# Residue replacements in a nanobody designed against a Leptotrichia MORN repeat protein

Target, a MORN repeat protein from Leptotrichia: MEETLRVREDKIALKYFRIVKEGNVDVYFRKGKRYTGMVEMTTKDNVVTGTGKIVDGYKEGEWKFFYPNGKYLGLNVFFEGEKNGKIEKYYENGQLEFEGQYKNDRKIGEWKWFDESGNIIDVQTYDGTQIEKSDSVVVKKNGSGFLNILEIILRIIKVFR

Starting nanobody binder (VHH), numbered sequentially along the chain: QVQLQESGGGLVQAGGSLRLSCAASGNIHSNSRMGWYRQAPGKERELVAGITSDGTTDYADSVKGRFTISRDNAKNTVYLQMNSLKPEDTAVYYCAVDIHAFPGSVTWFDYWGQGTQVTVSS

Predicted starting complex, target first:
Amino acid sequence: MEETLRVREDKIALKYFRIVKEGNVDVYFRKGKRYTGMVEMTTKDNVVTGTGKIVDGYKEGEWKFFYPNGKYLGLNVFFEGEKNGKIEKYYENGQLEFEGQYKNDRKIGEWKWFDESGNIIDVQTYDGTQIEKSDSVVVKKNGSGFLNILEIILRIIKVFR
Amino acid sequence: QVQLQESGGGLVQAGGSLRLSCAASGNIHSNSRMGWYRQAPGKERELVAGITSDGTTDYADSVKGRFTISRDNAKNTVYLQMNSLKPEDTAVYYCAVDIHAFPGSVTWFDYWGQGTQVTVSS
Repeated sequence: MEETLRVREDKIALKYFRIVKEGNVDVYFRKGKRYTGMVEMTTKDNVVTGTGKIVDGYKEGEWKFFYPNGKYLGLNVFFEGEKNGKIEKYYENGQLEFEGQYKNDRKIGEWKWFDESGNIIDVQTYDGTQIEKSDSVVVKKNGSGFLNILEIILRIIKVFR
Repeated sequence: QVQLQESGGGLVQAGGSLRLSCAASGNIHSNSRMGWYRQAPGKERELVAGITSDGTTDYADSVKGRFTISRDNAKNTVYLQMNSLKPEDTAVYYCAVDIHAFPGSVTWFDYWGQGTQVTVSS
């Protein structure tokens, strides 16, 4: 039987769960048992900012997120605690910030990042050998802290090869 | 890719203090949560403290009031001040980061470091 746990502004959730690692995934215990149920994150004004479920201690299925003003923020999909499926995030103005896919916590396929005006700022294709999103690599490649246009174009060309 | 380097572990007498540090390489600024796990011999690796990019903190009951987590966003560094240490705090401490900026999400830490040993003698 599924239950709903309402979590107010506790983004780390240690007030509600004992959280331990099994391999690479977090497992959620509540009152000494692996939690099974829906989780609803809210502001103090009861505005939903996130929903999803935990099954046998693992995040499972679609986890949806919302800005405090109620606009859609994005989605992460889990299978037995690992990211598995679609990921997407939007700016508050409604423009897509990025989208991609995971398989077993690894990025796969085409990933796209956009600025707030809807212009593409990066495109990467992953074969499933990396665990981590590489946004920091793009920022760090410029020793002066600026990303030059040639690097962006080369990344786009690499994707279309 | 995010790389994490912990430091500050060591041997300390019960009642003493230690300050752990962890520097993260890469751009974790906009969507990161950082935290500390610990693993005592024969036990599960357990989350004990976490902090969001805007500074919101939370602690496991076993360390609340004795440990303080903080972060320096300019240096991508998280700290764990451990006071009033007890022998049961003996563990390997792992720094961890969650690079997703999904407010309203419960924690999921994707990356962690090699760990630093803390040993509290009675």

However plausible they appear, all structures and binding effects described here are computed, not measured.

1. Y111W, in CDR3, is computed to be favorable relative to the starting design. Binder Tyr111 rests against target Glu132 and hydrogen-bonds to its backbone, whereas tryptophan lies along Ile131, Glu132 and Lys133. The broader ring may more than repay the lost bond, although the pose also shifts and contacts around target Lys11 rearrange. This variant becomes the template, the running best on which further replacements are made.

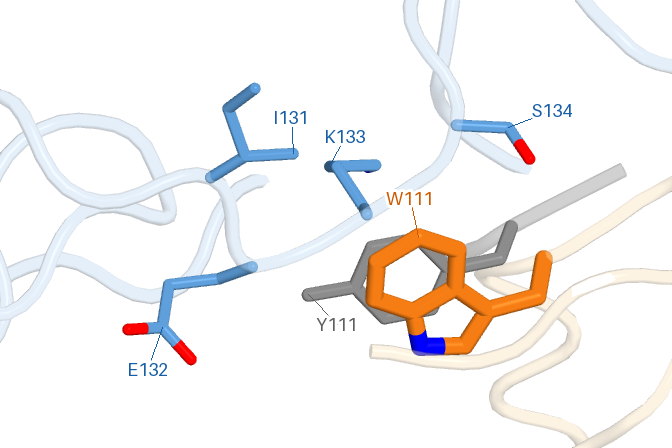
Y111W beside target Ile131 to Ser134, with the old side chain gray, the new one orange and target residues blue. These views use one predicted model apiece and draw its polar contacts as dashes; a bond that most other predictions lack is treated as absent in the text.

2. V106F, in CDR3, is predicted to stabilize the complex. Valine reaches target Tyr28 and Trp63; phenylalanine keeps both and adds Val7, Ala13, Phe17, Val39, Met41 and Lys59. The ring appears to fill a largely hydrophobic pocket that valine leaves partly empty. The replacement is carried forward.

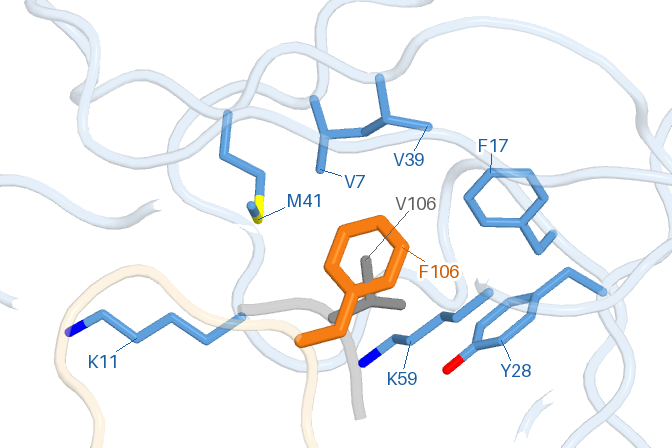
V106F among target Val7, Phe17, Tyr28, Val39 and Met41.

3. W108E, in CDR3, is a poorer predicted binder than the template. Tryptophan contacts target Lys59, Phe78 and Gly81, while glutamate, in a shifted pose, lies against Asp26. Lost aromatic surface and the approach to another carboxylate may both contribute. The template is unchanged.

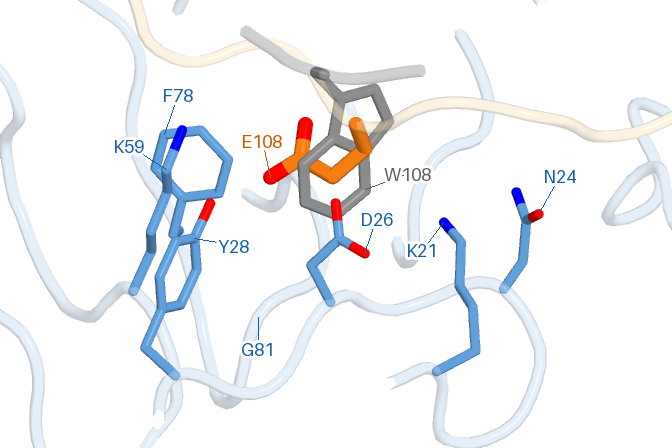
W108E with target Asp26, Lys59, Phe78 and Gly81.

4. D58I/G104N is predicted to be severely damaging. In CDR2, Asp58 hydrogen-bonds to the backbone of target Leu14 and Lys15, which an isoleucine side chain cannot do. In CDR3, Gly104 only grazes the target. The variant cannot be placed reliably, and the effects of the two replacements cannot be separated. Neither is kept.

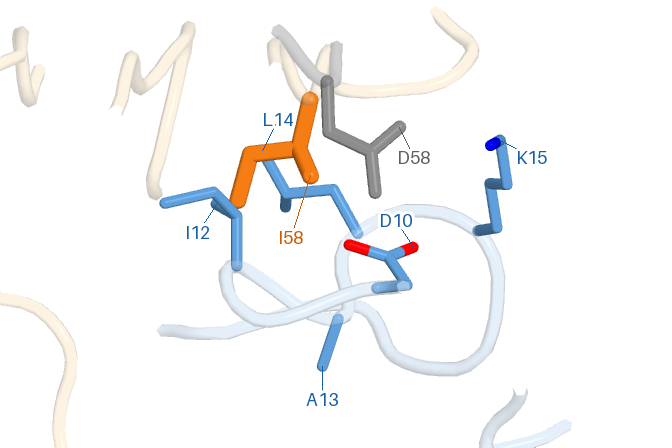
D58I overlaid on the template's pose, near target Asp10, Ile12, Leu14 and Lys15.

5. F102W/P103G, in CDR3, is computed to be unfavorable. Tryptophan retains phenylalanine's contacts with target Phe65, Leu73, Ile87 and Lys89, exchanging Gly74 for Asn76. Glycine gives up proline's contact with target Leu73, and binder Ser105 leaves target Phe65. A more flexible loop could be responsible, but neither replacement is tested alone. The template stands.

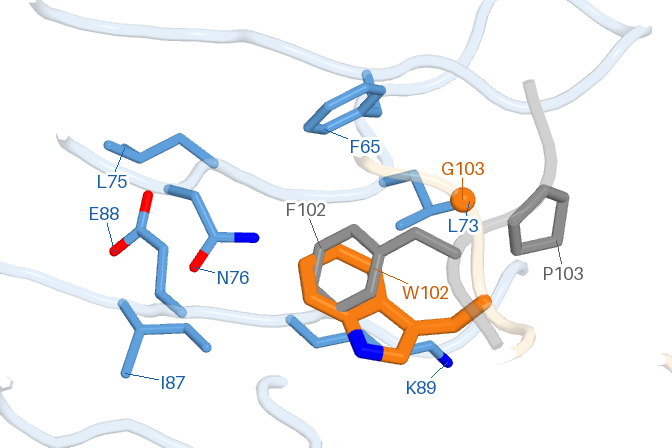
F102W/P103G with target Phe65, Leu73, Asn76, Ile87 and Lys89.

6. G50P, in CDR2, is predicted to destabilize the complex greatly. Glycine makes only marginal contact with target Ile12 and Leu14. Proline meets Leu14, but binder Asp58 loses its bond to the target Lys15 backbone, and binder Thr107 separates from target Ile12. The rigid ring may distort the surrounding backbone, and glycine is retained.

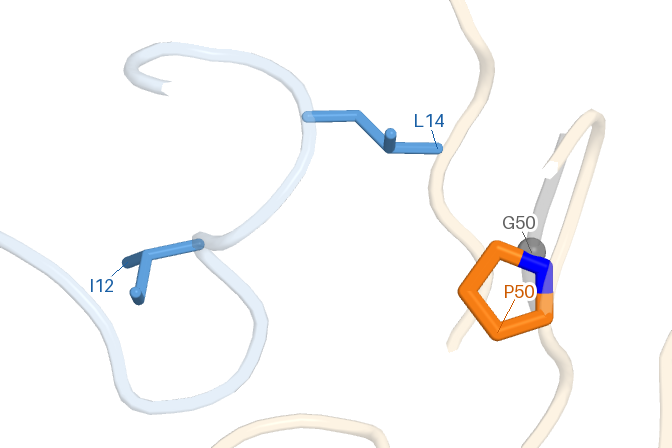
G50P next to target Ile12 and Leu14.

7. W111T is a much poorer predicted binder. The template's tryptophan spans target Ile131 to Ser134, whereas threonine finds no lasting partner. The pose shifts, and binder Trp108 and Trp112 lose target Phe78 and Asn24, respectively. Together with round 1, this suggests that the site rewards a broad aromatic face. Tryptophan stays.

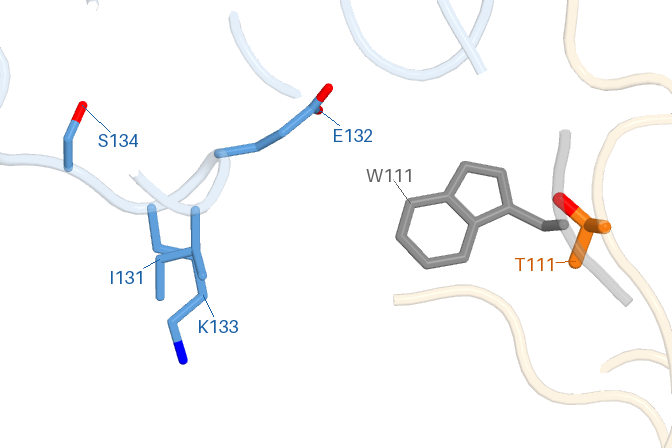
W111T alongside target Ile131, Glu132, Lys133 and Ser134.

8. F106Q is computed to be strongly unfavorable. Within the target pocket that phenylalanine fills, the glutamine side chain touches only Met41, although its backbone hydrogen-bonds to target Lys59. A flexible polar group is probably a poor substitute for a buried ring, in keeping with round 2. The template keeps Phe106.

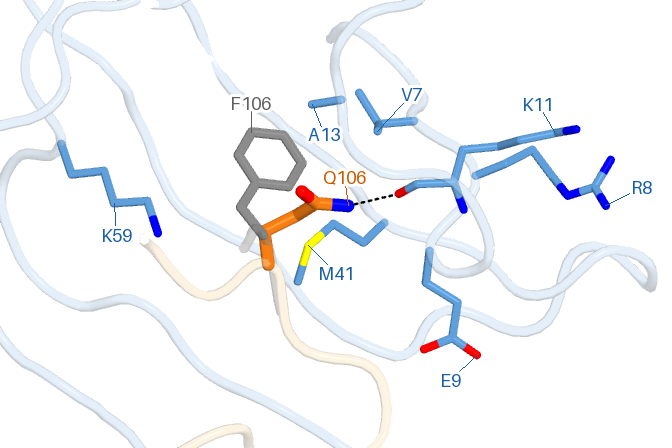
F106Q with target Val7, Ala13, Met41 and Lys59.

9. D58Q is predicted to be highly damaging. Glutamine preserves the hydrogen bonds to the backbone of target Leu14 and Lys15, adds another to that of Ile12, and removes a negative charge from beside target Asp10. These apparently helpful changes do not explain the result. The replacement is discarded.

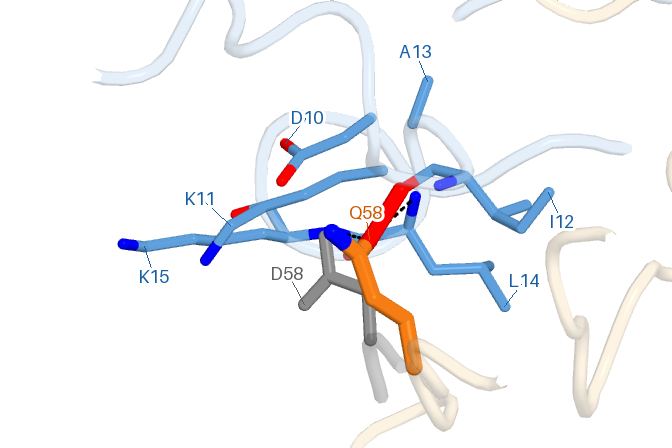
D58Q against the target segment from Asp10 to Lys15.

10. D58W gives a far poorer predicted binder. No dependable binding geometry emerges, so its contacts are unknown. The bulky indole may not fit where aspartate closely approaches the backbone of target Leu14 and Lys15. Binder Asp58 remains.

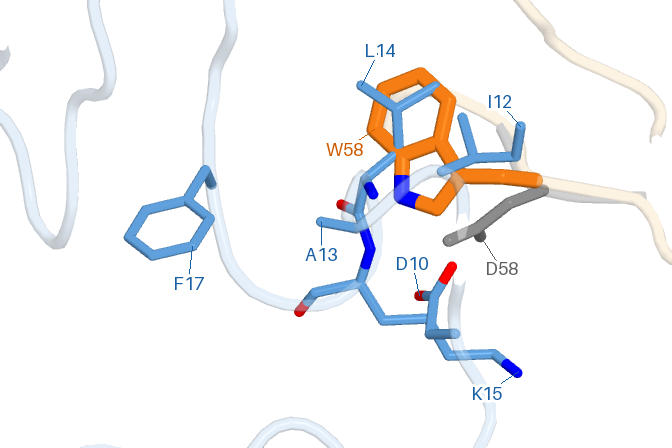
D58W superimposed on the template's pose, with target Ile12, Leu14, Lys15 and Phe17.

11. D110S, in CDR3, is predicted to destabilize the complex severely. Aspartate forms a salt bridge with target Lys83, leans on Lys133 and pairs backbone to backbone with Ser134. The serine variant's placement is uncertain, but losing a negative charge near these lysines is a plausible cause. It is not adopted.

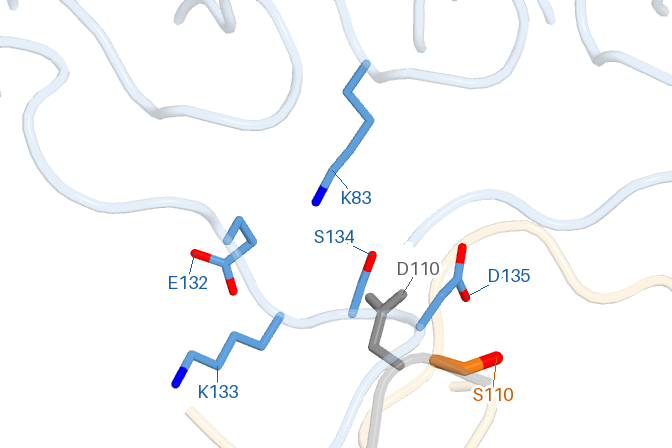
D110S near target Lys83, Lys133 and Ser134.

12. F102W/W108E is predicted to be advantageous. Binder Trp102 keeps all of phenylalanine's partners and adds target Leu75. Binder Glu108 trades aromatic packing for a salt bridge with target Lys59, despite the nearby target Asp26, and framework Trp112 gains a hydrogen bond to the target Asp135 backbone. W108E alone is computed to be unfavorable in round 3, and F102W accompanies the loss of binder Pro103 in round 5. The gain may therefore come from tryptophan in a proline-stiffened loop or from cooperation between the replacements. Both enter the template.

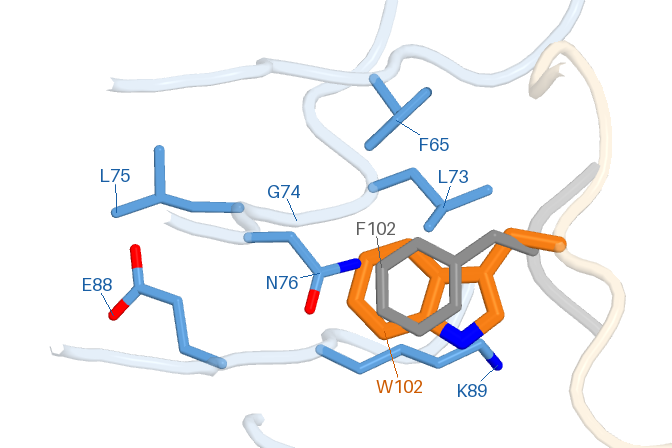
F102W with target Phe65, Leu73, Gly74, Leu75 and Lys89.

13. W102R is computed to be highly unfavorable. Tryptophan covers target Phe65, Leu73, Gly74, Leu75, Ile87 and Lys89, while arginine merely brushes Asn76. A positive charge seems ill suited to this mostly nonpolar strand surface, which also carries a lysine. Binder Trp102 is retained.

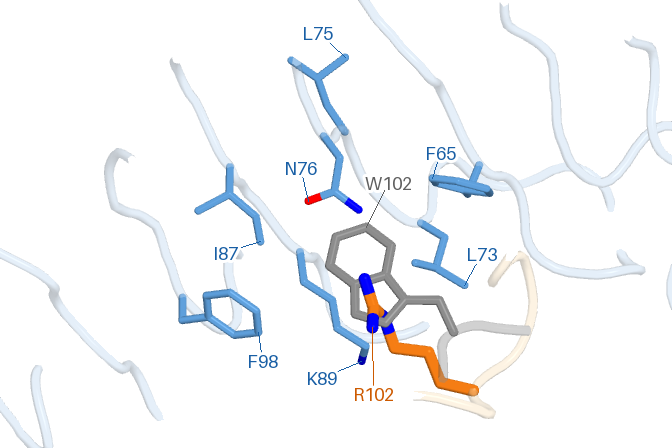
W102R with target Phe65, Leu73, Asn76, Ile87 and Lys89.

14. W102D/T107Y, in CDR3, is a much poorer predicted binder. In a shifted pose, aspartate forms a salt bridge with target Lys83 and a hydrogen bond with target Tyr102, but abandons Phe65, Leu73 and Leu75. Tyrosine loses threonine's bonds to the target Lys11 backbone and bonds to Arg8 and Tyr28 instead. The new polar contacts probably cannot offset the lost hydrophobic cover, although either replacement could be responsible. Both are dropped.

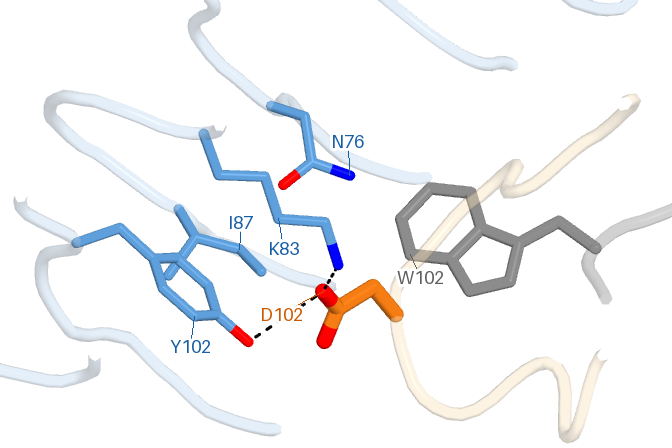
W102D, with the template overlaid on the new pose, near target Lys83, Ile87 and Tyr102.

15. R33D/F109P is predicted to be very damaging. In CDR1, Arg33 lies against target Lys11, and in CDR3 the Phe109 backbone hydrogen-bonds to target Lys21. The variant has no well-defined bound position. Charge reversal, proline's constraint on the backbone, or both may account for this, and the template is unchanged.

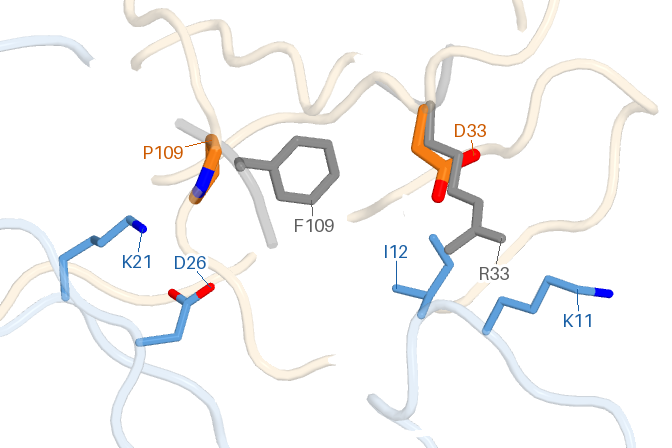
R33D/F109P laid over the template's pose, with target Lys11, Ile12, Lys21 and Asp26.

16. D58V is predicted to destabilize the complex strongly, and no reliable pose is obtained. Valine cannot reproduce aspartate's side-chain bonds to the backbone of target Leu14 and Lys15. Glutamine keeps such bonds and also fares badly, however, so aspartate's short reach or charge may matter as well. Valine is not kept.

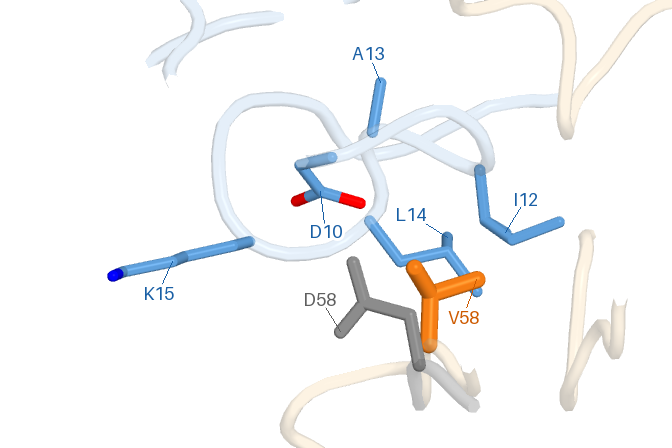
D58V placed on the template's pose, beside target Asp10, Ile12, Leu14 and Lys15.

17. P103R is computed to be strongly unfavorable. Proline sits against target Leu73, whereas the arginine variant cannot be positioned with confidence. As round 5 also suggests, proline may hold CDR3 in a shape that suits this nonpolar patch. The template stands.

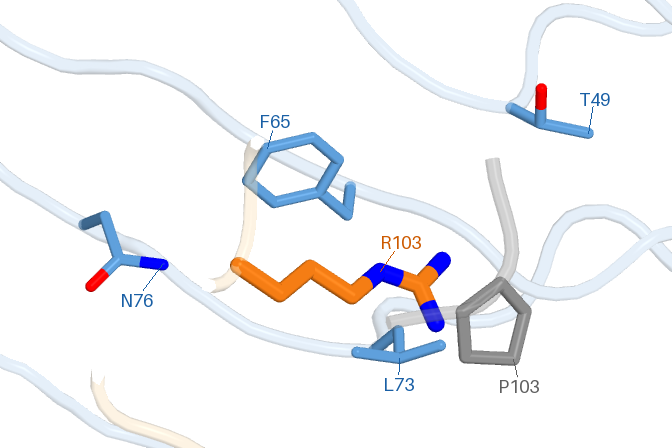
P103R overlaid on the template's pose, near target Thr49, Phe65, Leu73 and Asn76.

The best design overall comes from round 12 and carries F102W/V106F/W108E/Y111W. It is a far better predicted binder than the starting nanobody, and its interface is modelled with confidence.

Final sequence: QVQLQESGGGLVQAGGSLRLSCAASGNIHSNSRMGWYRQAPGKERELVAGITSDGTTDYADSVKGRFTISRDNAKNTVYLQMNSLKPEDTAVYYCAVDIHAWPGSFTEFDWWGQGTQVTVSS

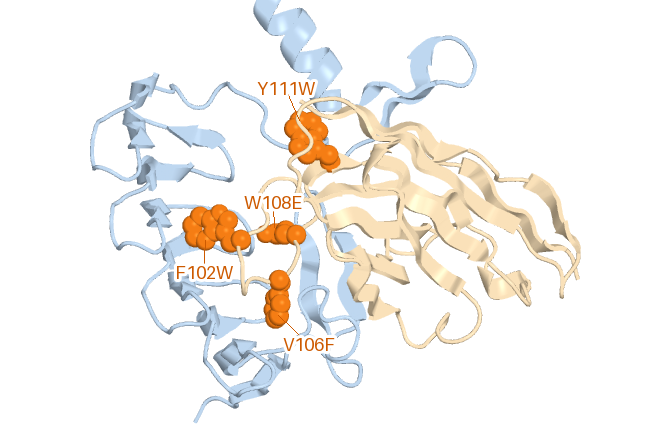
The final complex, with the target pale blue, the binder pale orange and side chains that differ from the start as orange spheres.

Against this target, the predictions favor a CDR3 with large aromatic side chains at separate sites. Binder Phe106 fills the pocket around target Tyr28, Met41 and Trp63; binder Trp111 lies along the target Ile131 to Lys133 loop; and binder Trp102, next to Pro103, covers the patch around target Phe65, Leu73 and Ile87.

Among polar binder residues, they favor Asp58 against the target Leu14 and Lys15 backbone, and Asp110 near a target lysine, Lys133 in the final model. Binder Glu108, paired with target Lys59, is supported only in combination with Trp102. Framework Arg45, Glu46 and Leu47 engage the target strand from Arg18 to Lys21, but their importance is untested.

The predictions argue against replacing the aromatics at binder positions 102, 106 and 111 with small or polar residues, replacing Asp58 or Pro103, removing the charge at 110, and introducing proline at 50.